The surface this nanobody covers on acyl-ACP--UDP-N-acetylglucosamine O-acyltransferase is made mostly of loops and short strands, with a stretch of helix alongside. All structures and binding effects described here are computed, and however reasonable they look, none has been measured.

Target sequence: MPTIHPSAIVSPEAELAEDVSVGPFSVIEGPVKIAAGVKIGGHAWISGRTSIGEGCNIGWGAIIGADPQDLSFDPSCTSGVVIGPRNTLREYVTVHRGSKSGHDTVMGEGNFLMTGAHLAHDVKLGDGNILANNVLLAGHVTVGNKAFLGGAVGVHQFVRIGDLAMVQGLTAVSQDMPPYCMAYGINTVAGLNSVGLKRAGFSIEERTAIKRAYQLLFKSGKRREDALEEAAQTEWPTVAMKLIEAIKSPSKKGVMSP

Starting nanobody: QVQLVETGGGLVQAGGSLRLSCVASGGTSSIVTTGWFRQAPGKERDFVAGITSILGSAYYQDSVKGRFTISRDNAKNTVYLQMNSLKPEDTAVYYCKADLLSFDRPFDEGEVWGRGTLVTVSS

The predicted pose of the binder on its target:
Amino acid sequence: MPTIHPSAIVSPEAELAEDVSVGPFSVIEGPVKIAAGVKIGGHAWISGRTSIGEGCNIGWGAIIGADPQDLSFDPSCTSGVVIGPRNTLREYVTVHRGSKSGHDTVMGEGNFLMTGAHLAHDVKLGDGNILANNVLLAGHVTVGNKAFLGGAVGVHQFVRIGDLAMVQGLTAVSQDMPPYCMAYGINTVAGLNSVGLKRAGFSIEERTAIKRAYQLLFKSGKRREDALEEAAQTEWPTVAMKLIEAIKSPSKKGVMSP
Amino acid sequence: QVQLVETGGGLVQAGGSLRLSCVASGGTSSIVTTGWFRQAPGKERDFVAGITSILGSAYYQDSVKGRFTISRDNAKNTVYLQMNSLKPEDTAVYYCKADLLSFDRPFDEGEVWGRGTLVTVSS
């Protein structure tokens, strides 16, 4: 049996696994589905077509499934939120549902979202990311895996953030963030996330290849086109190719640089 | 890398039934949701139904609720759309969509579509 505090309100449409706990004054509305081991704090609001995977921790005051903030949003839209397993959403985290029918805001597994972090409509957040206090992801932002976004980082709509990115607190991000890099200020690449690469288990050979790609692309003094042409004449390990392809790929927002 | 193939379309009389299949291949473990959309001639592509991978949560556009059922068979990597009580206004090309959290690209671009299957409902 789920453990539901007497002051909580849970819709009969909701499906909660037997070992789910729901704290005081929380509201679960509509056809929400919550898997095993999920713990929900007090004063949370979870609504609509929301799925929450096993072992998640949902903090006090979290809001999951609220409407997009777009003034033109049609509330009859059939969109939702999909949250994978073992995520931690601390106090007052907000995750808004997708902006069009059949489109969802999506979070993978093992993410840690600190107090006040925000995922706008249609965000796609991969696995193992850390979003510090009050990180704001605008609509349609994508984040890969094992990224770290420091406190109060703001990410403009449609921006793409690559794997193992490390963004210093208070950075404004309105251009795509290449994988493996650190950023600060306004769209400014500061170097490689060497600590994160080591912690992620990349070998010395892999980290050396990534460093060589980084140096060619950003530190050689070459024009981007010339650096990419030179990169194409070298064989790279798969991990280093990911950085090269990030710089090569078409980008609505442009890709940030030093 | 993930590919989707729809089957099961065809011609059917009003009031009849069809079952559409969407077979996924490739890196199917990256699929988060699978959905059906349809596009009638001269109209925009509309959402029909969706289902999540992790919990099998199904959801439907209001116009098909009670008539259509989405389901999945994980062993076959297949998502089905059972369409009952079909009406001429259900005539459309039906597309399968999968939303992904994919790690094989420098940025996660997140979705793949099938080629579609035609459903024609005659009065």
């Amino acid at each position: 049996m789920p453990t539901i505090h007497p002051s909580a309100i849970v819709s009969p449409e909701a499906e909660l696994a037997e070992d789910v706990s729901v704290g005081p004054f929380s509201v679960i509305e509509g056809p929400v589905k919550i898997a095993a081991g999920v713990k929900i704090g007090g004063h949370a609001w979870i609504s609509g077509r929301t799925s929450i995977g096993e072992g998640c921790n949902i903090g006090w005051g979290a809001i999951i499934g609220a409407d997009p903030q777009d003034l033109s949003f049609d509330p009859s839209c059939t969109s939702g939120v999909v949250i994978g397993p073992r995520n931690t959403l601390r106090e007052y985290v907000t995750v808004h549902r997708g902006s069009k029918s059949g489109h969802d805001t999506v979070m993978g597994e093992g993410n840690f979202l600190m107090t006040g972090a925000h995922l706008a409509h249609d965000v796609k957040l991969g696995d193992g990311n850390i979003l510090a206090n009050n990180v704001l992801l605008a609509g349609h932002v994508t984040v890969g895996n094992k990224a770290f976004l420091g406190g109060a980082v703001g990410v403009h709509q449609f921006v793409r953030i690559g794997d193992l990115a490390m963004v210093q607190g208070l950075t404004a991000v309105s251009q795509d963030m290449p994988p493996y890099c650190m950023a600060y200020g306004i769209n400014t690449v500061a170097g490689l996330n060497s600590v994160g690469l080591k912690r992620a288990g990349f070998s010395i050979e892999e980290r050396t290849a990534i460093k060589r790609a980084y140096q060619l692309l950003f530190k050689s003094g070459k024009r981007r086109e010339d650096a990419l042409e030179e990169a194409a004449q070298t064989e790279w390990p798969t991990v280093a190719m990911k950085l090269i392809e990030a710089i090569k790929s078409p980008s609505k927002k442009g890709v940030m640089s030093p | 890398q993930v590919q989707l193939v729809e089957t099961g379309g065809g011609l059917v009389q009003a009031g009849g039934s069809l079952r559409l299949s969407c077979v996924a291949s490739g890196g199917t473990s990256s699929i988060v949701t699978t959905g059906w959309f349809r596009q009638a001639p001269g109209k925009e592509r509309d959402f029909v139904a969706g289902i999540t991978s992790i919990l099998g949560s199904a959801y439907y556009q209001d116009s098909v609720k009670g008539r259509f059922t989405i389901s999945r068979d994980n062993a076959k990597n297949t998502v089905y759309l059972q369409m009952n009580s079909l009406k001429p206004e259900d005539t459309a090309v039906y597309y399968c969509k999968a939303d992904l959290l994919s790690f094989d690209r420098p940025f996660d671009e997140g979705e793949v579509w099938g080629r579609g299957t035609l459903v024609t409902v005659s009065s």

Numbering runs sequentially along each chain and follows no antibody scheme. At the start, the binder's CDR2 lies against target Lys33, Ala35 and Ser51, and CDR1 against target Val82 and Val106. Framework phenylalanines cover the target loop around Gly102, while CDR3 stretches from there to target Arg160 and the helix bearing Ala246. Each step makes substitutions in the running best and is compared with it.

Step 1 is Thr33Ile, and predicted affinity is much lower. This CDR1 threonine only grazes target Val82 and Asp104, whereas isoleucine presses against both. Meanwhile binder Val32 loses Val82, and binder Phe107 loses target Gly162. The larger side chain may displace its neighbors, and it puts a nonpolar group beside a carboxylate.

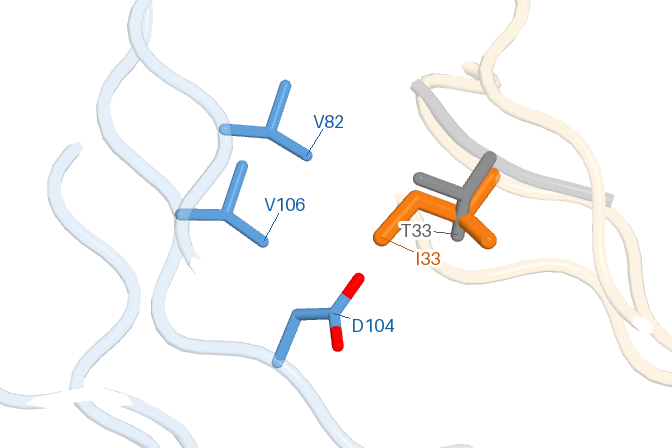
Thr33Ile beside target Val82, Asp104 and Val106, with the old side chain gray, the new one orange and target residues blue. Dashes in these pictures mark polar contacts in a single prediction; a bond that most other predictions lack is treated as absent in the text.

Step 2, Phe107Leu, comes out far behind in the prediction. The CDR3 phenylalanine sits in a pocket formed by target Arg160, Ile161, Gly162, Asp176, Met177, Pro178 and Ala246. With leucine, the binder cannot be placed reliably. Hydrophobicity alone seems insufficient here, perhaps because a branched side chain cannot reproduce the ring's broad, flat face.

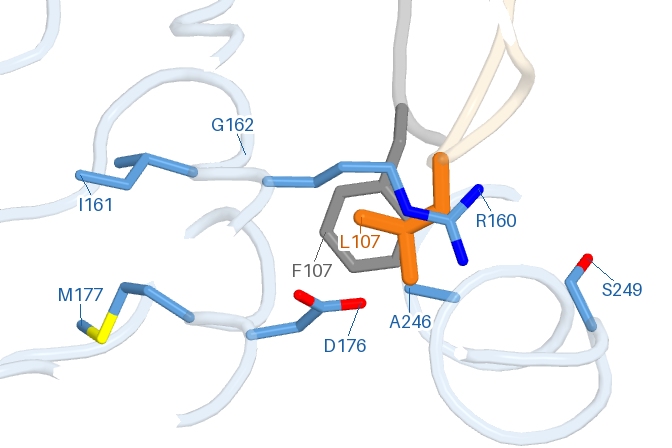
Phe107Leu among target Arg160, Ile161, Gly162, Asp176, Met177 and Ala246.

With Asp108Thr in step 3, predicted affinity is higher, and this becomes the running best. The CDR3 aspartate merely brushes target Thr142, but threonine hydrogen-bonds to the backbone of target Val143. Framework Phe37 also picks up target His103. A neutral side chain is probably easier to tuck against this loop than a carboxylate that must shed water.

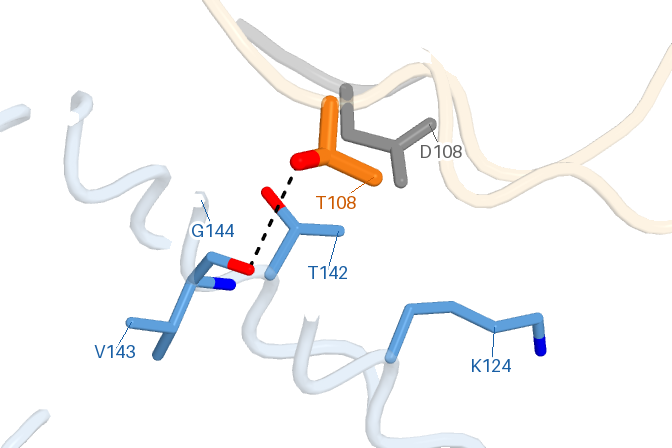
Asp108Thr near target Lys124, Thr142 and Val143.

Step 4 tries Glu109Phe, which underperforms badly in silico. The CDR3 glutamate forms a salt bridge with target Arg160 in the starting model, though it has no persistent partner in the running best. Phenylalanine reaches target Thr142, but binder Asp99 and Leu101 lose target Lys124, and binder Phe107 loses target Pro178. The added ring may unsettle the rest of CDR3.

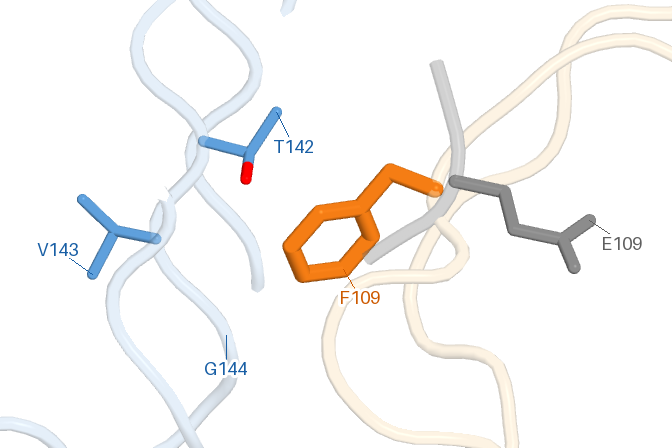
Glu109Phe next to target Thr142, Val143 and Gly144.

In step 5, Pro106Val/Phe107Tyr gives much lower predicted affinity. Valine keeps the proline's contacts with target Lys242 and Ala246 but drops Glu245. Tyrosine hydrogen-bonds to the backbone of target Met177, yet no longer rests against Asp176 or Pro178. The pocket may accommodate a hydroxyl poorly, although the two substitutions cannot be judged separately.

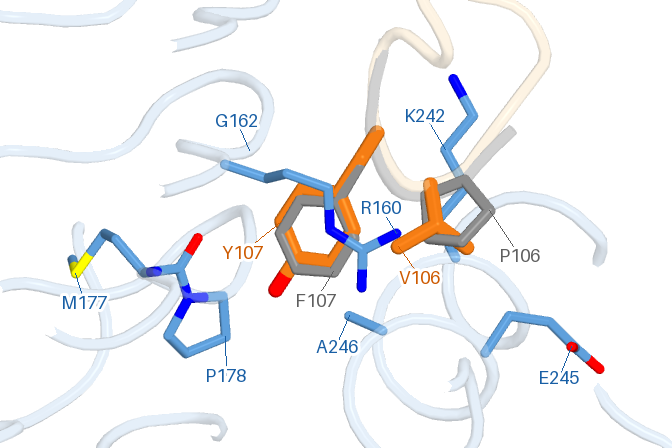
Pro106Val/Phe107Tyr with target Arg160, Met177, Pro178, Lys242, Glu245 and Ala246.

Step 6, Leu101Ile/Phe103Asp, comes out ahead in the prediction and is carried forward with Thr108. Within CDR3, isoleucine keeps leucine's contacts with target Val106, Lys124 and Gly126. Aspartate finds no lasting partner, giving up the phenylalanine's packing against target Asp127 and Asn145 and its backbone hydrogen bond to target Lys242. Hydrogen bonds from binder Ser57, Lys97 and Thr108 also disappear. The contacts do not explain the gain, but they suggest that the ring at binder position 103 is dispensable.

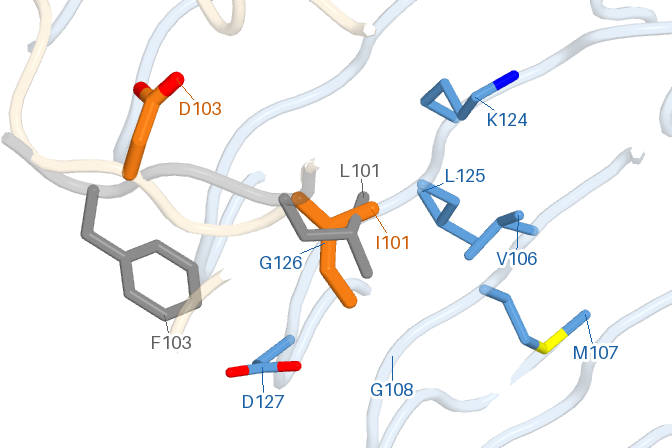
Leu101Ile/Phe103Asp near target Val106, Lys124, Gly126 and Asp127.

Step 7 repeats Glu109Phe on this new background, and predicted affinity is lower. The glutamate again has no fixed partner, while the ring meets target Lys124 and Thr142. Binder Ser57 and Lys97 recover hydrogen bonds, but binder Asp99 loses Lys124, as in step 4. Phenylalanine may be crowding that region, and it also removes a charge that could pair with target Arg160.

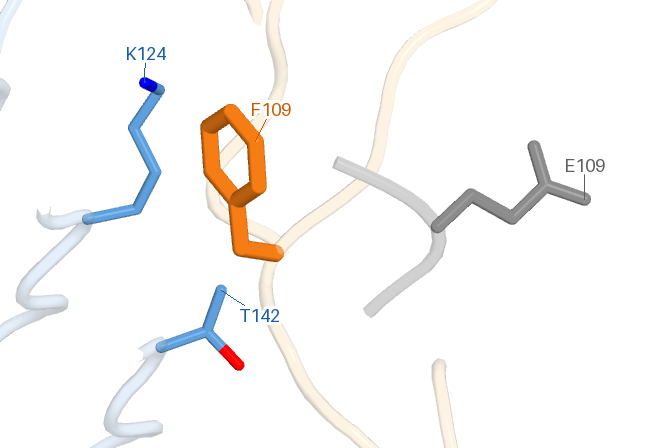
Glu109Phe by target Lys124 and Thr142, with the old binder laid onto the new pose.

Step 8 combines Thr52Asp/Pro106Gly/Thr108Leu and outperforms the running best in silico, so all three are kept. In CDR2, threonine only skims target Ser51 and Val82, whereas aspartate hydrogen-bonds to the first and lies against the second. Binder Thr33 and Ile54 settle onto Val82 too, and binder Leu55 onto target Ala35.

In CDR3, glycine largely releases the target helix. Leucine retains the threonine's packing and backbone hydrogen bond with target Thr142 and adds target Lys124, whose long aliphatic stem suits a nonpolar neighbor. Any of the three could contribute to the gain.

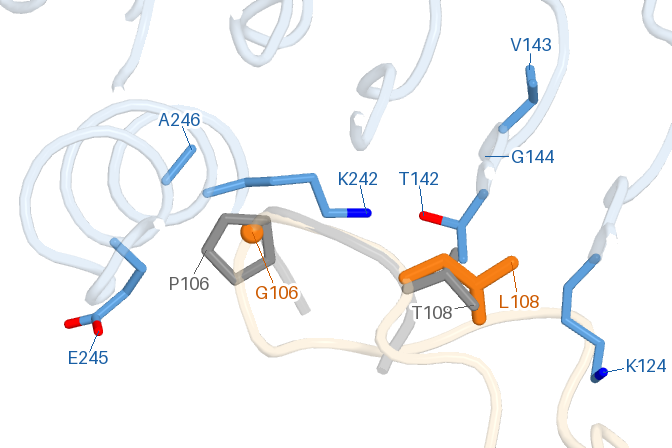
Pro106Gly and Thr108Leu with target Lys124, Thr142, Lys242, Glu245 and Ala246.

Asp52Ser/Ser102Tyr/Gly106Ile, step 9, falls far behind in the prediction. Serine loses the hydrogen bond to target Ser51 and the contact with Val82. In CDR3, tyrosine leans on target Asn145 and isoleucine on target Glu245 and Ala246, all only lightly touched before. Binder Thr33, Leu55 and Phe107 each lose a partner, so the added bulk either fails to compensate or is itself part of the problem.

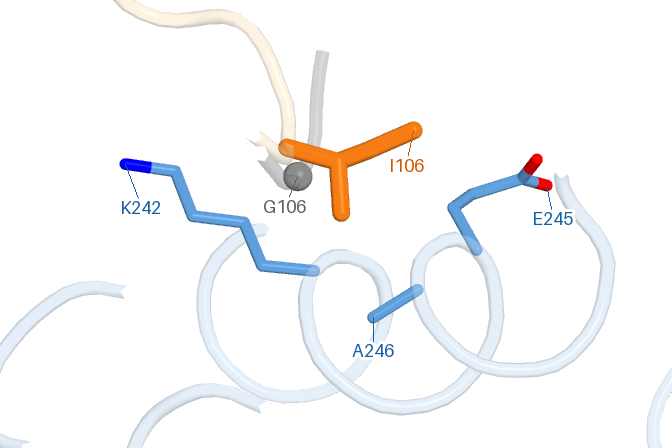
Gly106Ile facing target Lys242, Glu245 and Ala246.

For step 10, Asp52Gly/Ser102Thr, predicted affinity drops sharply. Glycine holds neither target Ser51 nor Val82, and binder Thr33 and Ile54 also come away from Val82. Threonine remains as peripheral as the serine, just grazing target Asp127 and Asn145, which points toward position 52 as the likelier cause.

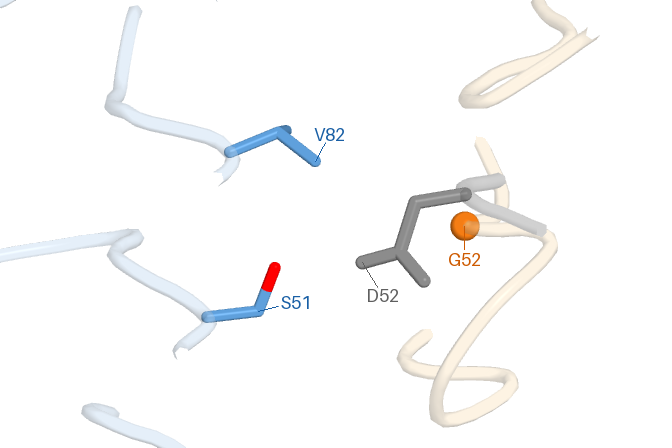
Asp52Gly near target Ser51 and Val82.

Step 11 makes Asp52Gly alone, and it underperforms by a wide margin in silico. The aspartate's contacts vanish, binder Thr33 and Ile54 again leave target Val82, and binder Leu55 leaves target Ala35. This substitution is therefore enough for a large predicted loss. The aspartate probably both bonds to target Ser51 and braces its neighbors, which flexible glycine cannot do.

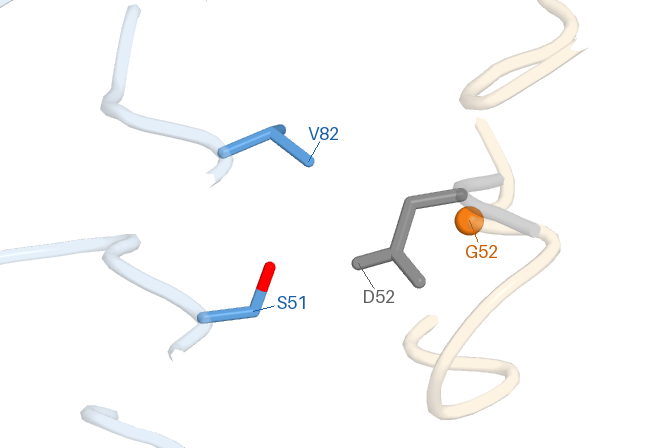
Asp52Gly on its own, with target Ser51 and Val82.

Leu55Phe in step 12 leaves predicted affinity about unchanged, and leucine stays. The ring preserves the CDR2 contacts with target Lys33, Ala35 and Ser51 and adds Ile34, while binder Thr33 and Asp52 slip off target Val82. This patch seems to accept either nonpolar side chain without rewarding extra size.

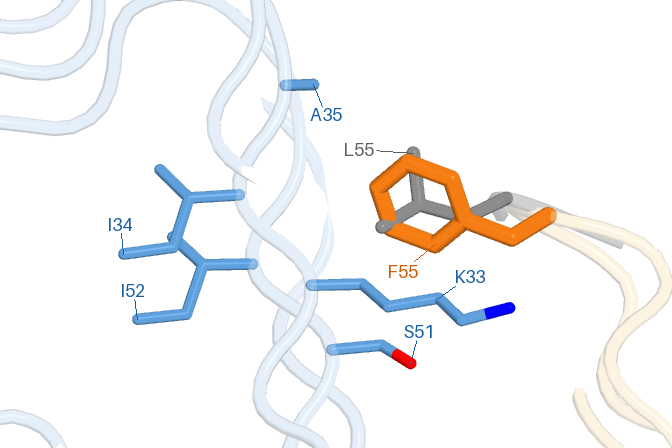
Leu55Phe against target Lys33, Ile34, Ala35 and Ser51.

Step 13, Ile101Tyr/Gly106Glu/Phe107Ile, comes out far behind in the prediction. Beforehand, binder Ile101 touches target Gly108, binder Gly106 skims the helix and binder Phe107 fills its pocket. Afterward there is no dependable binding pose to inspect. Losing the ring is a plausible cause, given step 2, but the other substitutions may share responsibility.

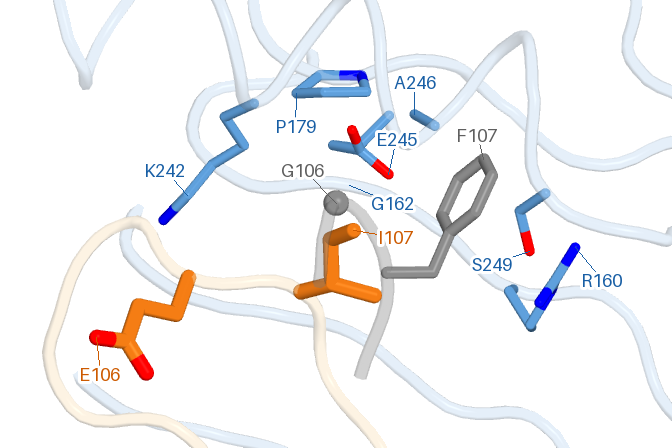
Gly106Glu and Phe107Ile near target Arg160, Gly162, Glu245 and Ala246, with the variant laid onto the earlier design's pose.

Step 14 brings Leu55Asn/Phe107Ser, and predicted affinity is lower. Asparagine trades much of leucine's packing for hydrogen bonds to target Ser51 and the backbone of target Lys33 and Ile52. Serine leaves the pocket vacant, while binder Ser102 gains a hydrogen bond to target Asp163. These polar contacts may cushion the loss, which is smaller than in the other steps that replace Phe107, but their share is unknown.

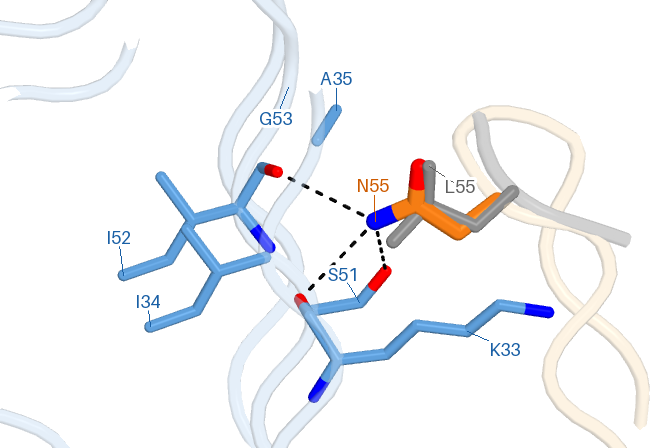
Leu55Asn with target Lys33, Ser51 and Ile52.

In step 15, Leu55Pro/Gly106Val/Phe107Trp strongly underperforms in silico. Proline retains only a glancing contact with target Lys33, and binder Asp52 and Ile54 lose target Val82. Valine rests on the helix. Tryptophan keeps most pocket contacts and hydrogen-bonds to target Ser249, but misses Pro178. A distorted CDR2, an oversized ring or the bulk at position 106 could each be responsible.

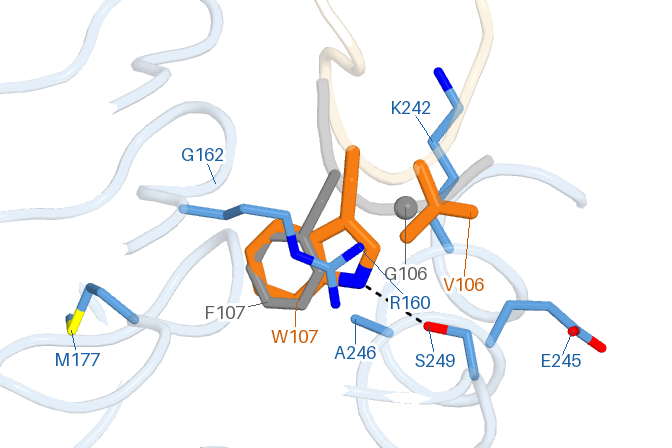
Gly106Val and Phe107Trp with target Arg160, Met177, Ala246 and Ser249.

The best design overall is the one from step 8, Thr52Asp/Leu101Ile/Phe103Asp/Pro106Gly/Asp108Leu relative to the start. Its predicted affinity is much higher than the starting nanobody's, and its interface is modelled with confidence.

Final sequence: QVQLVETGGGLVQAGGSLRLSCVASGGTSSIVTTGWFRQAPGKERDFVAGIDSILGSAYYQDSVKGRFTISRDNAKNTVYLQMNSLKPEDTAVYYCKADLISDDRGFLEGEVWGRGTLVTVSS

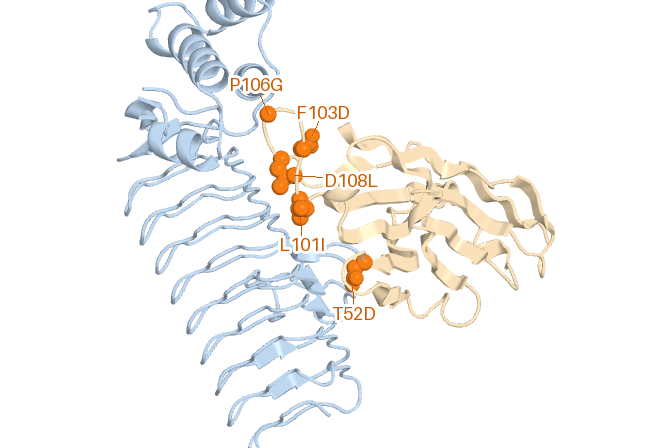
The final complex, with the target pale blue, the binder pale orange and side chains that differ from the start as orange spheres.

Against this target, the predictions favor phenylalanine at binder position 107, filling the pocket around target Arg160, Met177 and Ala246, and aspartate at 52, bonding to target Ser51 beside Val82. They prefer threonine to isoleucine at 33 and accept leucine or phenylalanine at 55. Position 108 does well with an uncharged side chain against target Thr142, and 109 with glutamate within reach of target Arg160. Framework Phe37 and Phe47 cover the target's Gly102 loop in the final model but are never varied. Ile101, Asp103 and Gly106 have support only as parts of combinations.

The predictions argue against replacing Phe107, removing the side chain at 52, or adding bulk at 33 or 109. New contacts from a larger side chain repeatedly coincide with losses elsewhere, so judge each substitution by what happens across the whole interface.